Biochemist: The target is a hemerythrin-like domain-containing protein from Planctomycetota.

Target sequence: MNRDESLRWMIDEHHRVDELMRSLRERVAGVPTYHLEHWIPELRSHFDAFRAHMHKHMALEERDGYLAPVVEKRPTLTPEVERLQHEHREFGQLLDGIHRELSILRSEDRLLVRDCCNRINDLLSYIAHHEKDENMLIMFVFTQDMGTKD

Starting minibinder sequence: MSKKDLKELLENLLKLIKKFLKENPGTDFAEVGEDLYNQIEDLIDSFNSGDMDDDDIFDDLQDVFFEFVKLVAKAK

Modelled complex:
Amino acid sequence: MNRDESLRWMIDEHHRVDELMRSLRERVAGVPTYHLEHWIPELRSHFDAFRAHMHKHMALEERDGYLAPVVEKRPTLTPEVERLQHEHREFGQLLDGIHRELSILRSEDRLLVRDCCNRINDLLSYIAHHEKDENMLIMFVFTQDMGTKD
Amino acid sequence: MSKKDLKELLENLLKLIKKFLKENPGTDFAEVGEDLYNQIEDLIDSFNSGDMDDDDIFDDLQDVFFEFVKLVAKAK
Repeated sequence: MNRDESLRWMIDEHHRVDELMRSLRERVAGVPTYHLEHWIPELRSHFDAFRAHMHKHMALEERDGYLAPVVEKRPTLTPEVERLQHEHREFGQLLDGIHRELSILRSEDRLLVRDCCNRINDLLSYIAHHEKDENMLIMFVFTQDMGTKD
Repeated sequence: MSKKDLKELLENLLKLIKKFLKENPGTDFAEVGEDLYNQIEDLIDSFNSGDMDDDDIFDDLQDVFFEFVKLVAKAK
């Protein structure tokens, strides 16, 4: 993938991930008092779509070596890149764990539903912070690259 | 993200937009580029004054960066 295609993909993915996170955050904020038996399957469906997208998103980033230019041009940032790559593993575990928990929730489990929604909100905040860190590193390398005209 | 890193990004992008304007004078692309340049100047002012939270400055900087990348692609 050339530089222009990578940047276009990054812009499109930023918008897509933000939209998915906003939609999911709105759903977990609106936990109803009644009729959880209909609401829980809808939450599970939306979370599963988000989970599938995030697994694909992280896999494409890792396959394409999306932070390799950072390590090459700024080797002192290698620990930061390694931290971000490790966070992909942790996000995968958190996403899969919440998926399993959603699959066993019953309509009478009101406290567990609320707890699960709180953990979804926390996960969304972790992902948002992670995406900012990634974008900052990519912007550093890209602005140096374009400015110097290699 | 440190304040030093944020300042460096703001200054780097400002330099890139200035270079773009120098290379594309008198075009419709130059008009858009001048608007982006002014937005970065405003963000630098906010950074220096402390009037904005650093996270908000970064969010706006990221938006300008995305618009600049699209502008450069259109100008090709």

Structural biologist: All structures and binding outcomes here are computed predictions, not measurements.

Biochemist: The first round is L9D/V72N. The binder's Leu9, in helix 1, packs against the target's Met136, Met139 and Phe140, while Val72 in helix 3 has no steady contact. How should this rank against the parent, the starting design?

Structural biologist: Far below it in predicted binding. No reliable bound arrangement emerges. Burying a charge among hydrophobic side chains is a likely cause, though the two changes aren't separated.

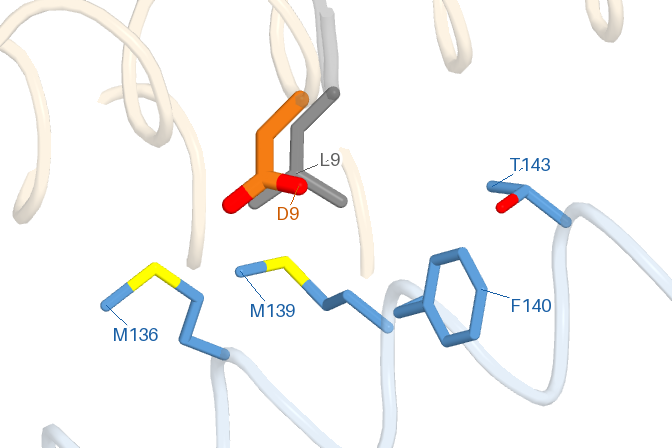
L9D near the target's Met136, Met139 and Phe140, with the old side chain gray, the new one orange and target residues blue. Throughout, dashed lines are the polar contacts of just the one model drawn; the text counts only contacts that most of the models share.

Biochemist: In helix 1, Glu8 forms a salt bridge with the target's Arg74 and touches Phe140; Lys19 grazes Met146 and Lys149. Does E8W/K19Q sacrifice binding strength?

Structural biologist: Yes, predicted strength falls. Trp8 lies against Phe140, Thr143 and Gln144, and Gln19 has no lasting contact. The added packing may not repay the lost charge pair.

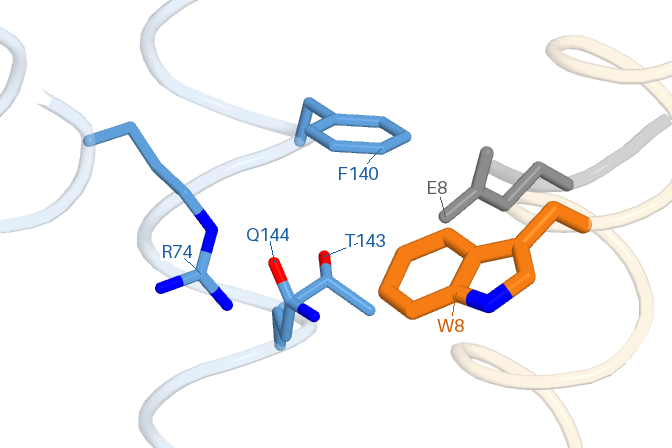
E8W beside the target's Arg74, Phe140, Thr143 and Gln144.

Biochemist: E8F/F58Y changes Glu8 again, along with Phe58 in helix 3, which rests on the target's Lys132, Met136 and Met139. Would it outcompete the parent?

Structural biologist: No, it is predicted to lose. Phe8 touches Phe140 and Gln144 but cannot pair with Arg74. Tyr58 hydrogen-bonds to the backbone of Lys132 and Met136, yet stops packing on Met136. Either change could be responsible.

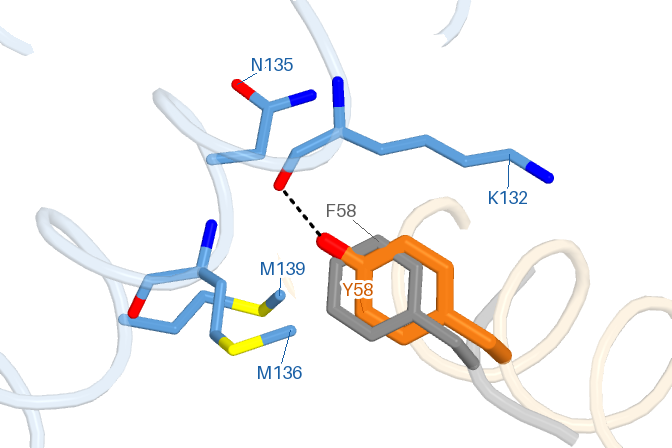
F58Y among the target's Lys132, Asn135, Met136 and Met139.

Biochemist: Leu61, in helix 3, touches the target's Met139. Which way does binding move with L61F?

Structural biologist: Downward, in the prediction. Phe61 still touches Met139, so the contacts don't explain the drop. Perhaps the ring is too bulky there.

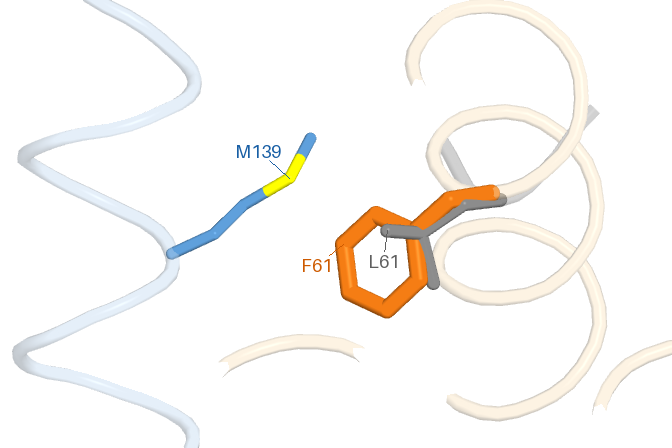
L61F next to the target's Met139.

Biochemist: Neither Tyr37 in helix 2 nor Ala73 in helix 3 holds a target contact. Should I expect Y37L/A73I to boost binding?

Structural biologist: Yes, a boost is predicted, and this becomes the parent. Ile73 reaches the target's Asp4 and Arg8, plausibly extending the packed surface. Leu37 stays off the interface, but an indirect contribution can't be excluded.

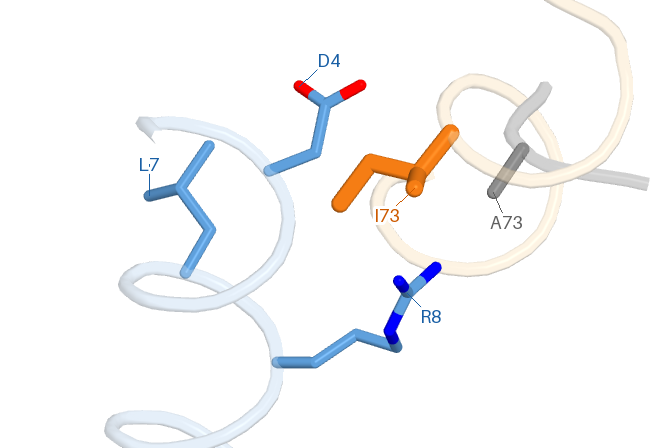
A73I with the target's Asp4, Leu7 and Arg8.

Biochemist: The binder's terminal Lys76 packs against the target's Asp4 and forms a salt bridge with it. Does K76Q weaken or strengthen the association?

Structural biologist: Neither, as modelled, so the parent stays. Gln76 only brushes Asp4. A charge pair on a loose chain end probably contributes little.

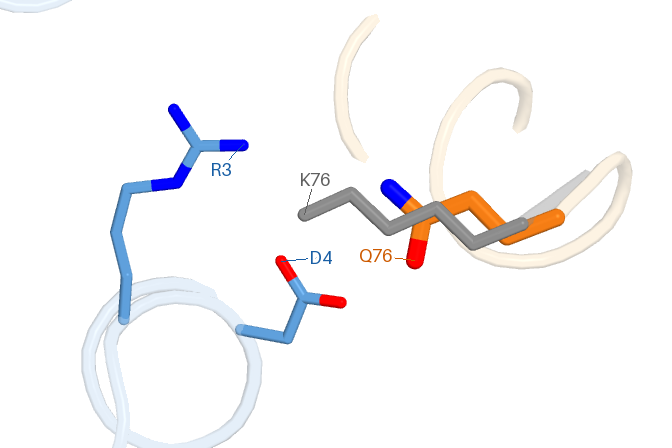
K76Q near the target's Arg3 and Asp4.

Biochemist: Asp55, in helix 3, just grazes the target's Lys132. Where should D55N rank?

Structural biologist: Level with the parent in predicted binding, and it isn't kept. Asn55 has no steady contact, suggesting the short aspartate offers little to lose.

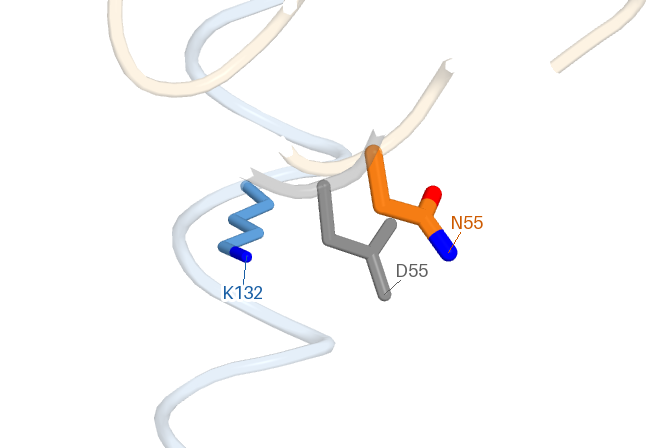
D55N near the target's Lys132.

Biochemist: Lys19 skims the target's Met146, and Phe58 sits on Lys132, Met136 and Met139. Does K19R/F58D cost binding strength?

Structural biologist: Yes, the predicted loss is large. Arg19 gains a hydrogen bond to the Met146 backbone and a salt bridge with Asp150, but Asp58 retains only Met136. I suspect trading the ring for a charge outweighs those gains, although neither change appears alone.

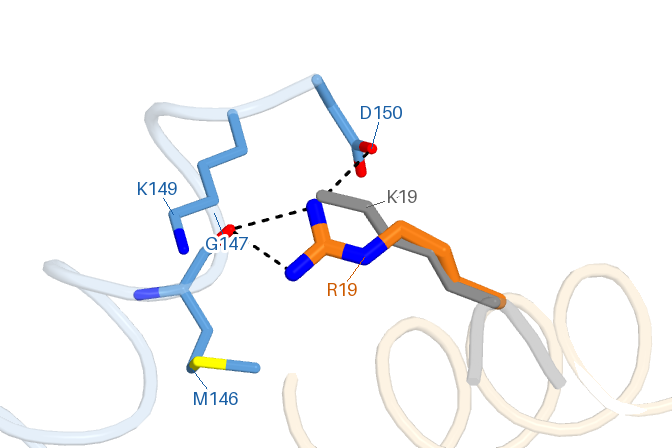
K19R with the target's Met146, Gly147, Lys149 and Asp150.

Biochemist: Phe65, in helix 3, lies against the target's Met139 and Phe142. Would F65L beat the parent to the target?

Structural biologist: No, it is expected to lose badly. Leu65 keeps both partners, while the binder's Leu61 slips off Met139. Hydrophobicity alone seems insufficient; the ring's size and flat face probably fill this space better.

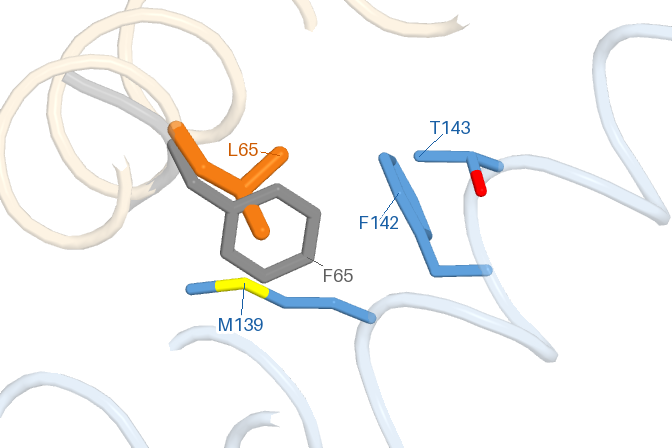
F65L against the target's Met139, Phe142 and Thr143.

Biochemist: D55E/D63E lengthens two acids in helix 3. Asp55 hardly reaches the target's Lys132, and Asp63 has no steady partner. Which direction does binding take?

Structural biologist: Upward, by prediction, giving a new parent. Glu55 forms a salt bridge with Lys132, and Glu63 hydrogen-bonds to the target's His15. The binder's Phe68 also meets Phe142. An extra methylene apparently brings each acid within reach, though I can't divide the credit.

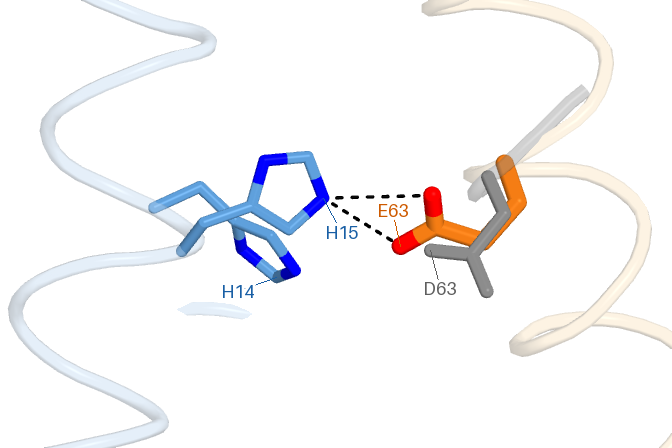
D63E beside the target's His14 and His15.

Biochemist: Glu63 now bonds to His15, and Phe66 in the same helix covers the target's Met10, Ile11 and His14. Is a boost likely from E63I/F66I?

Structural biologist: No, expect a steep decline in modelled binding. Ile63 loses the hydrogen bond, and Ile66 touches only Ile11. Both losses may count, and beta-branched residues are also less comfortable in helices.

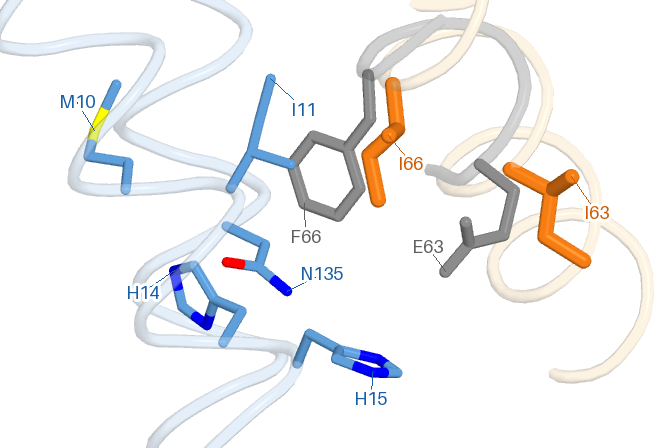
E63I/F66I with the target's Met10, Ile11, His14 and His15.

Biochemist: F66Y/K76S adds a hydroxyl to the ring on Met10, Ile11 and His14, and replaces the lysine paired with Asp4. Is the association stronger or weaker?

Structural biologist: Weaker, as computed. Tyr66 keeps its packing and hydrogen-bonds to the target's His14 and Asn135, but the binder's Gln62 loses its own bond to Asn135. Ser76 scarcely touches Asp4. Since K76Q is neutral on an earlier parent, I lean toward the hydroxyl disrupting the polar contacts.

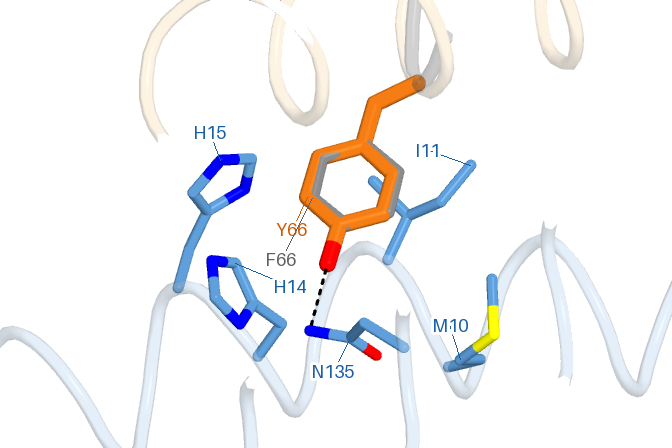
F66Y among the target's Met10, Ile11, His14 and Asn135.

Biochemist: Asp5, in helix 1, touches the target's Phe140. How should D5L rank against the parent?

Structural biologist: About level in the prediction, so it isn't adopted. Leu5 adds Met136, but hydrogen bonds from the binder's Asn12 to Thr143 and Glu63 to His15 disappear. Gains and losses may cancel.

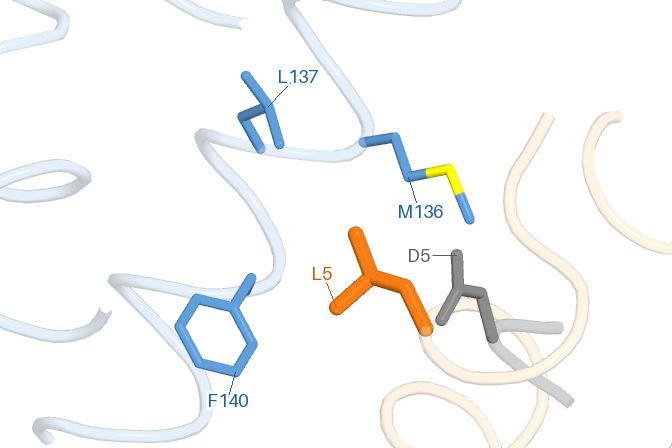
D5L by the target's Met136, Leu137 and Phe140.

Biochemist: Leu13 in helix 1 brushes the target's Thr143, while Phe65 contacts Met139 and Phe142. Does L13F/F65V give up strength?

Structural biologist: Yes, predicted binding weakens. Val65 keeps only Met139, and Phe13 reaches Met139, Phe142 and Thr143. The new ring may partly fill in for the old one without matching it. The binder's Glu23 also approaches the target's Asp150, a possible repulsion.

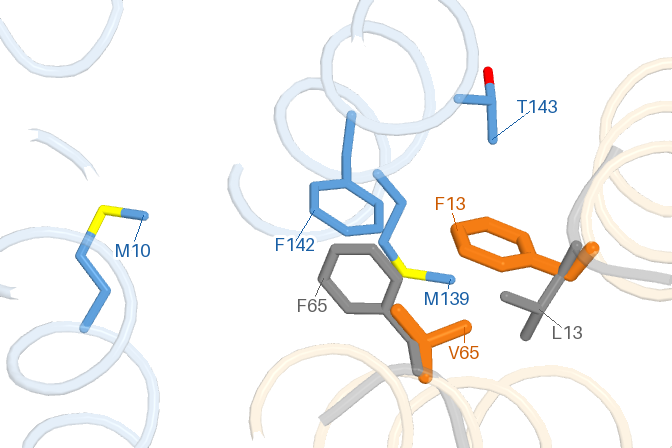
L13F/F65V with the target's Met139, Phe142 and Thr143.

Biochemist: Leu16 in helix 1 touches the target's Phe142, Thr143 and Met146; Val69 in helix 3 touches Leu7, Ile11 and Phe142. Would L16V/V69E outcompete the parent?

Structural biologist: No, the prediction favors the parent. Val16 loses Phe142. Glu69 forms a salt bridge with the target's Arg3 and keeps Leu7, but leaves Ile11 and Phe142. A carboxylate probably suits that hydrophobic patch poorly, though this round alone can't assign blame.

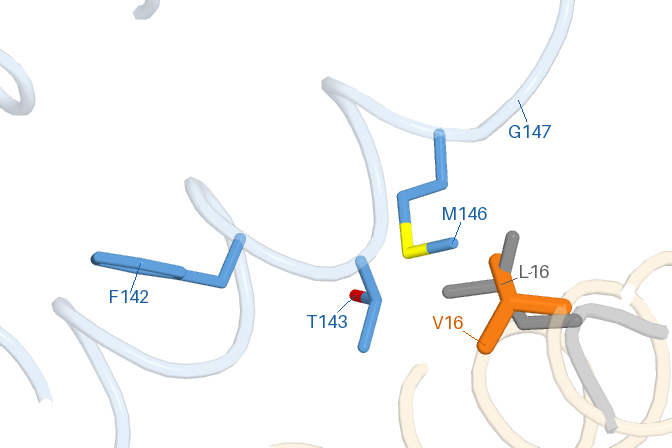
L16V near the target's Phe142, Thr143 and Met146.

Biochemist: Glu8 pairs with the target's Arg74 and touches Phe140, and Asp59 in helix 3 pairs with Lys132. Where does binding go with E8F/D59F?

Structural biologist: It is predicted to go down. Phe8 lies on Phe140 and Gln144, while Phe59 finds no steady partner. Two salt bridges are exchanged for little packing, which likely explains the decline.

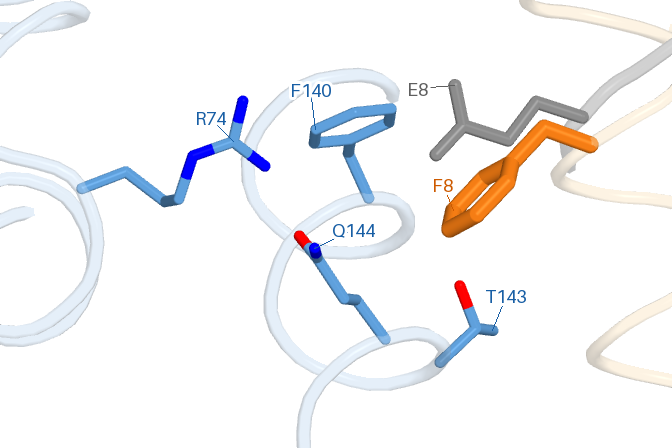
E8F beside the target's Arg74, Phe140 and Gln144.

Biochemist: Now L16V alone, shortening the side chain on the target's Phe142, Thr143 and Met146. Should I expect a boost?

Structural biologist: Yes, predicted binding improves, and this becomes the parent. Val16 keeps Thr143 and Met146. The binder's Phe68 and Val72 now reach Met146, and Leu9 meets Met136, so the smaller residue may let the helices settle more snugly. This also points to V69E as the liability in the earlier pair.

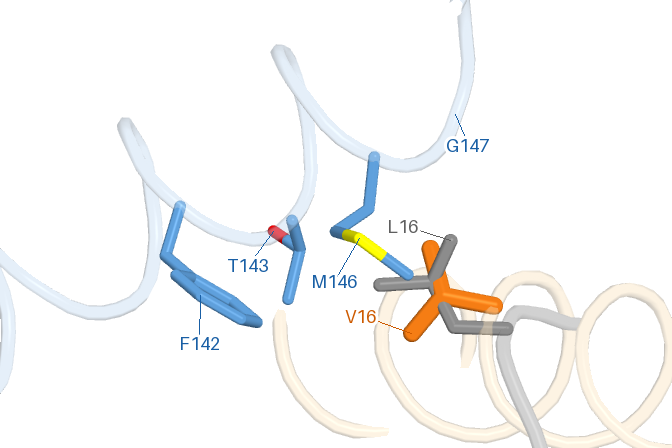
L16V with the target's Phe142, Thr143, Met146 and Gly147.

Biochemist: Lys7 and Lys22, in the binder's helix 1, have no steady target contacts. Does K7R/K22R strengthen or weaken the association?

Structural biologist: It is predicted to do neither, and the parent stands. Both arginines preserve the charge and stay off the interface.

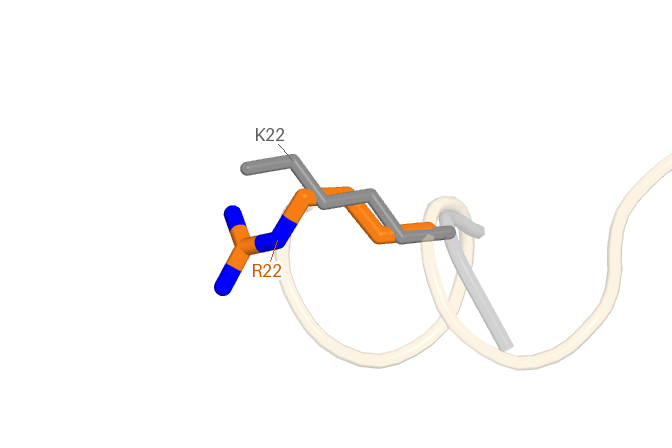
K22R, with no target residue close enough to draw.

Biochemist: Which design is best overall?

Structural biologist: The one carrying L16V/Y37L/D55E/D63E/A73I. It has a confidently modelled interface and is predicted to bind far better than the start.

Final sequence: MSKKDLKELLENLLKVIKKFLKENPGTDFAEVGEDLLNQIEDLIDSFNSGDMDDEDIFDDLQEVFFEFVKLVIKAK

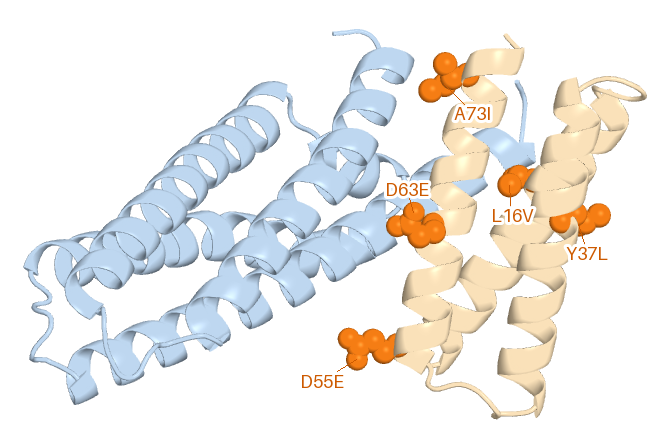
The final complex, with the target pale blue, the binder pale orange and side chains that differ from the start as orange spheres.

Biochemist: What does this target want from a binder?

Structural biologist: The predictions favor a well-fitted hydrophobic face on binder helices 1 and 3. Leu9 and Phe58 cover the target's Met136 and Met139, Phe65 meets Met139 and Phe142, and Phe66 and Val69 cover the patch around Ile11. The case for phenylalanine is clearest at 65; evidence at 9, 58 and 66 comes from paired changes. Size matters in both directions: valine is preferred to leucine at 16, and leucine to phenylalanine at 61.

Around that face, the favored design has acids that reach their partners, Glu55 and Asp59 to the target's Lys132 and Glu63 to His15, with Ile73 packing against Asp4 and Arg8. The predictions argue against putting acids at 9, 58 or 69, shrinking the rings at 65 and 66, or replacing the acids at 8 and 59 with aromatics. A new hydrogen bond or salt bridge is no guarantee of better predicted binding when it displaces existing contacts.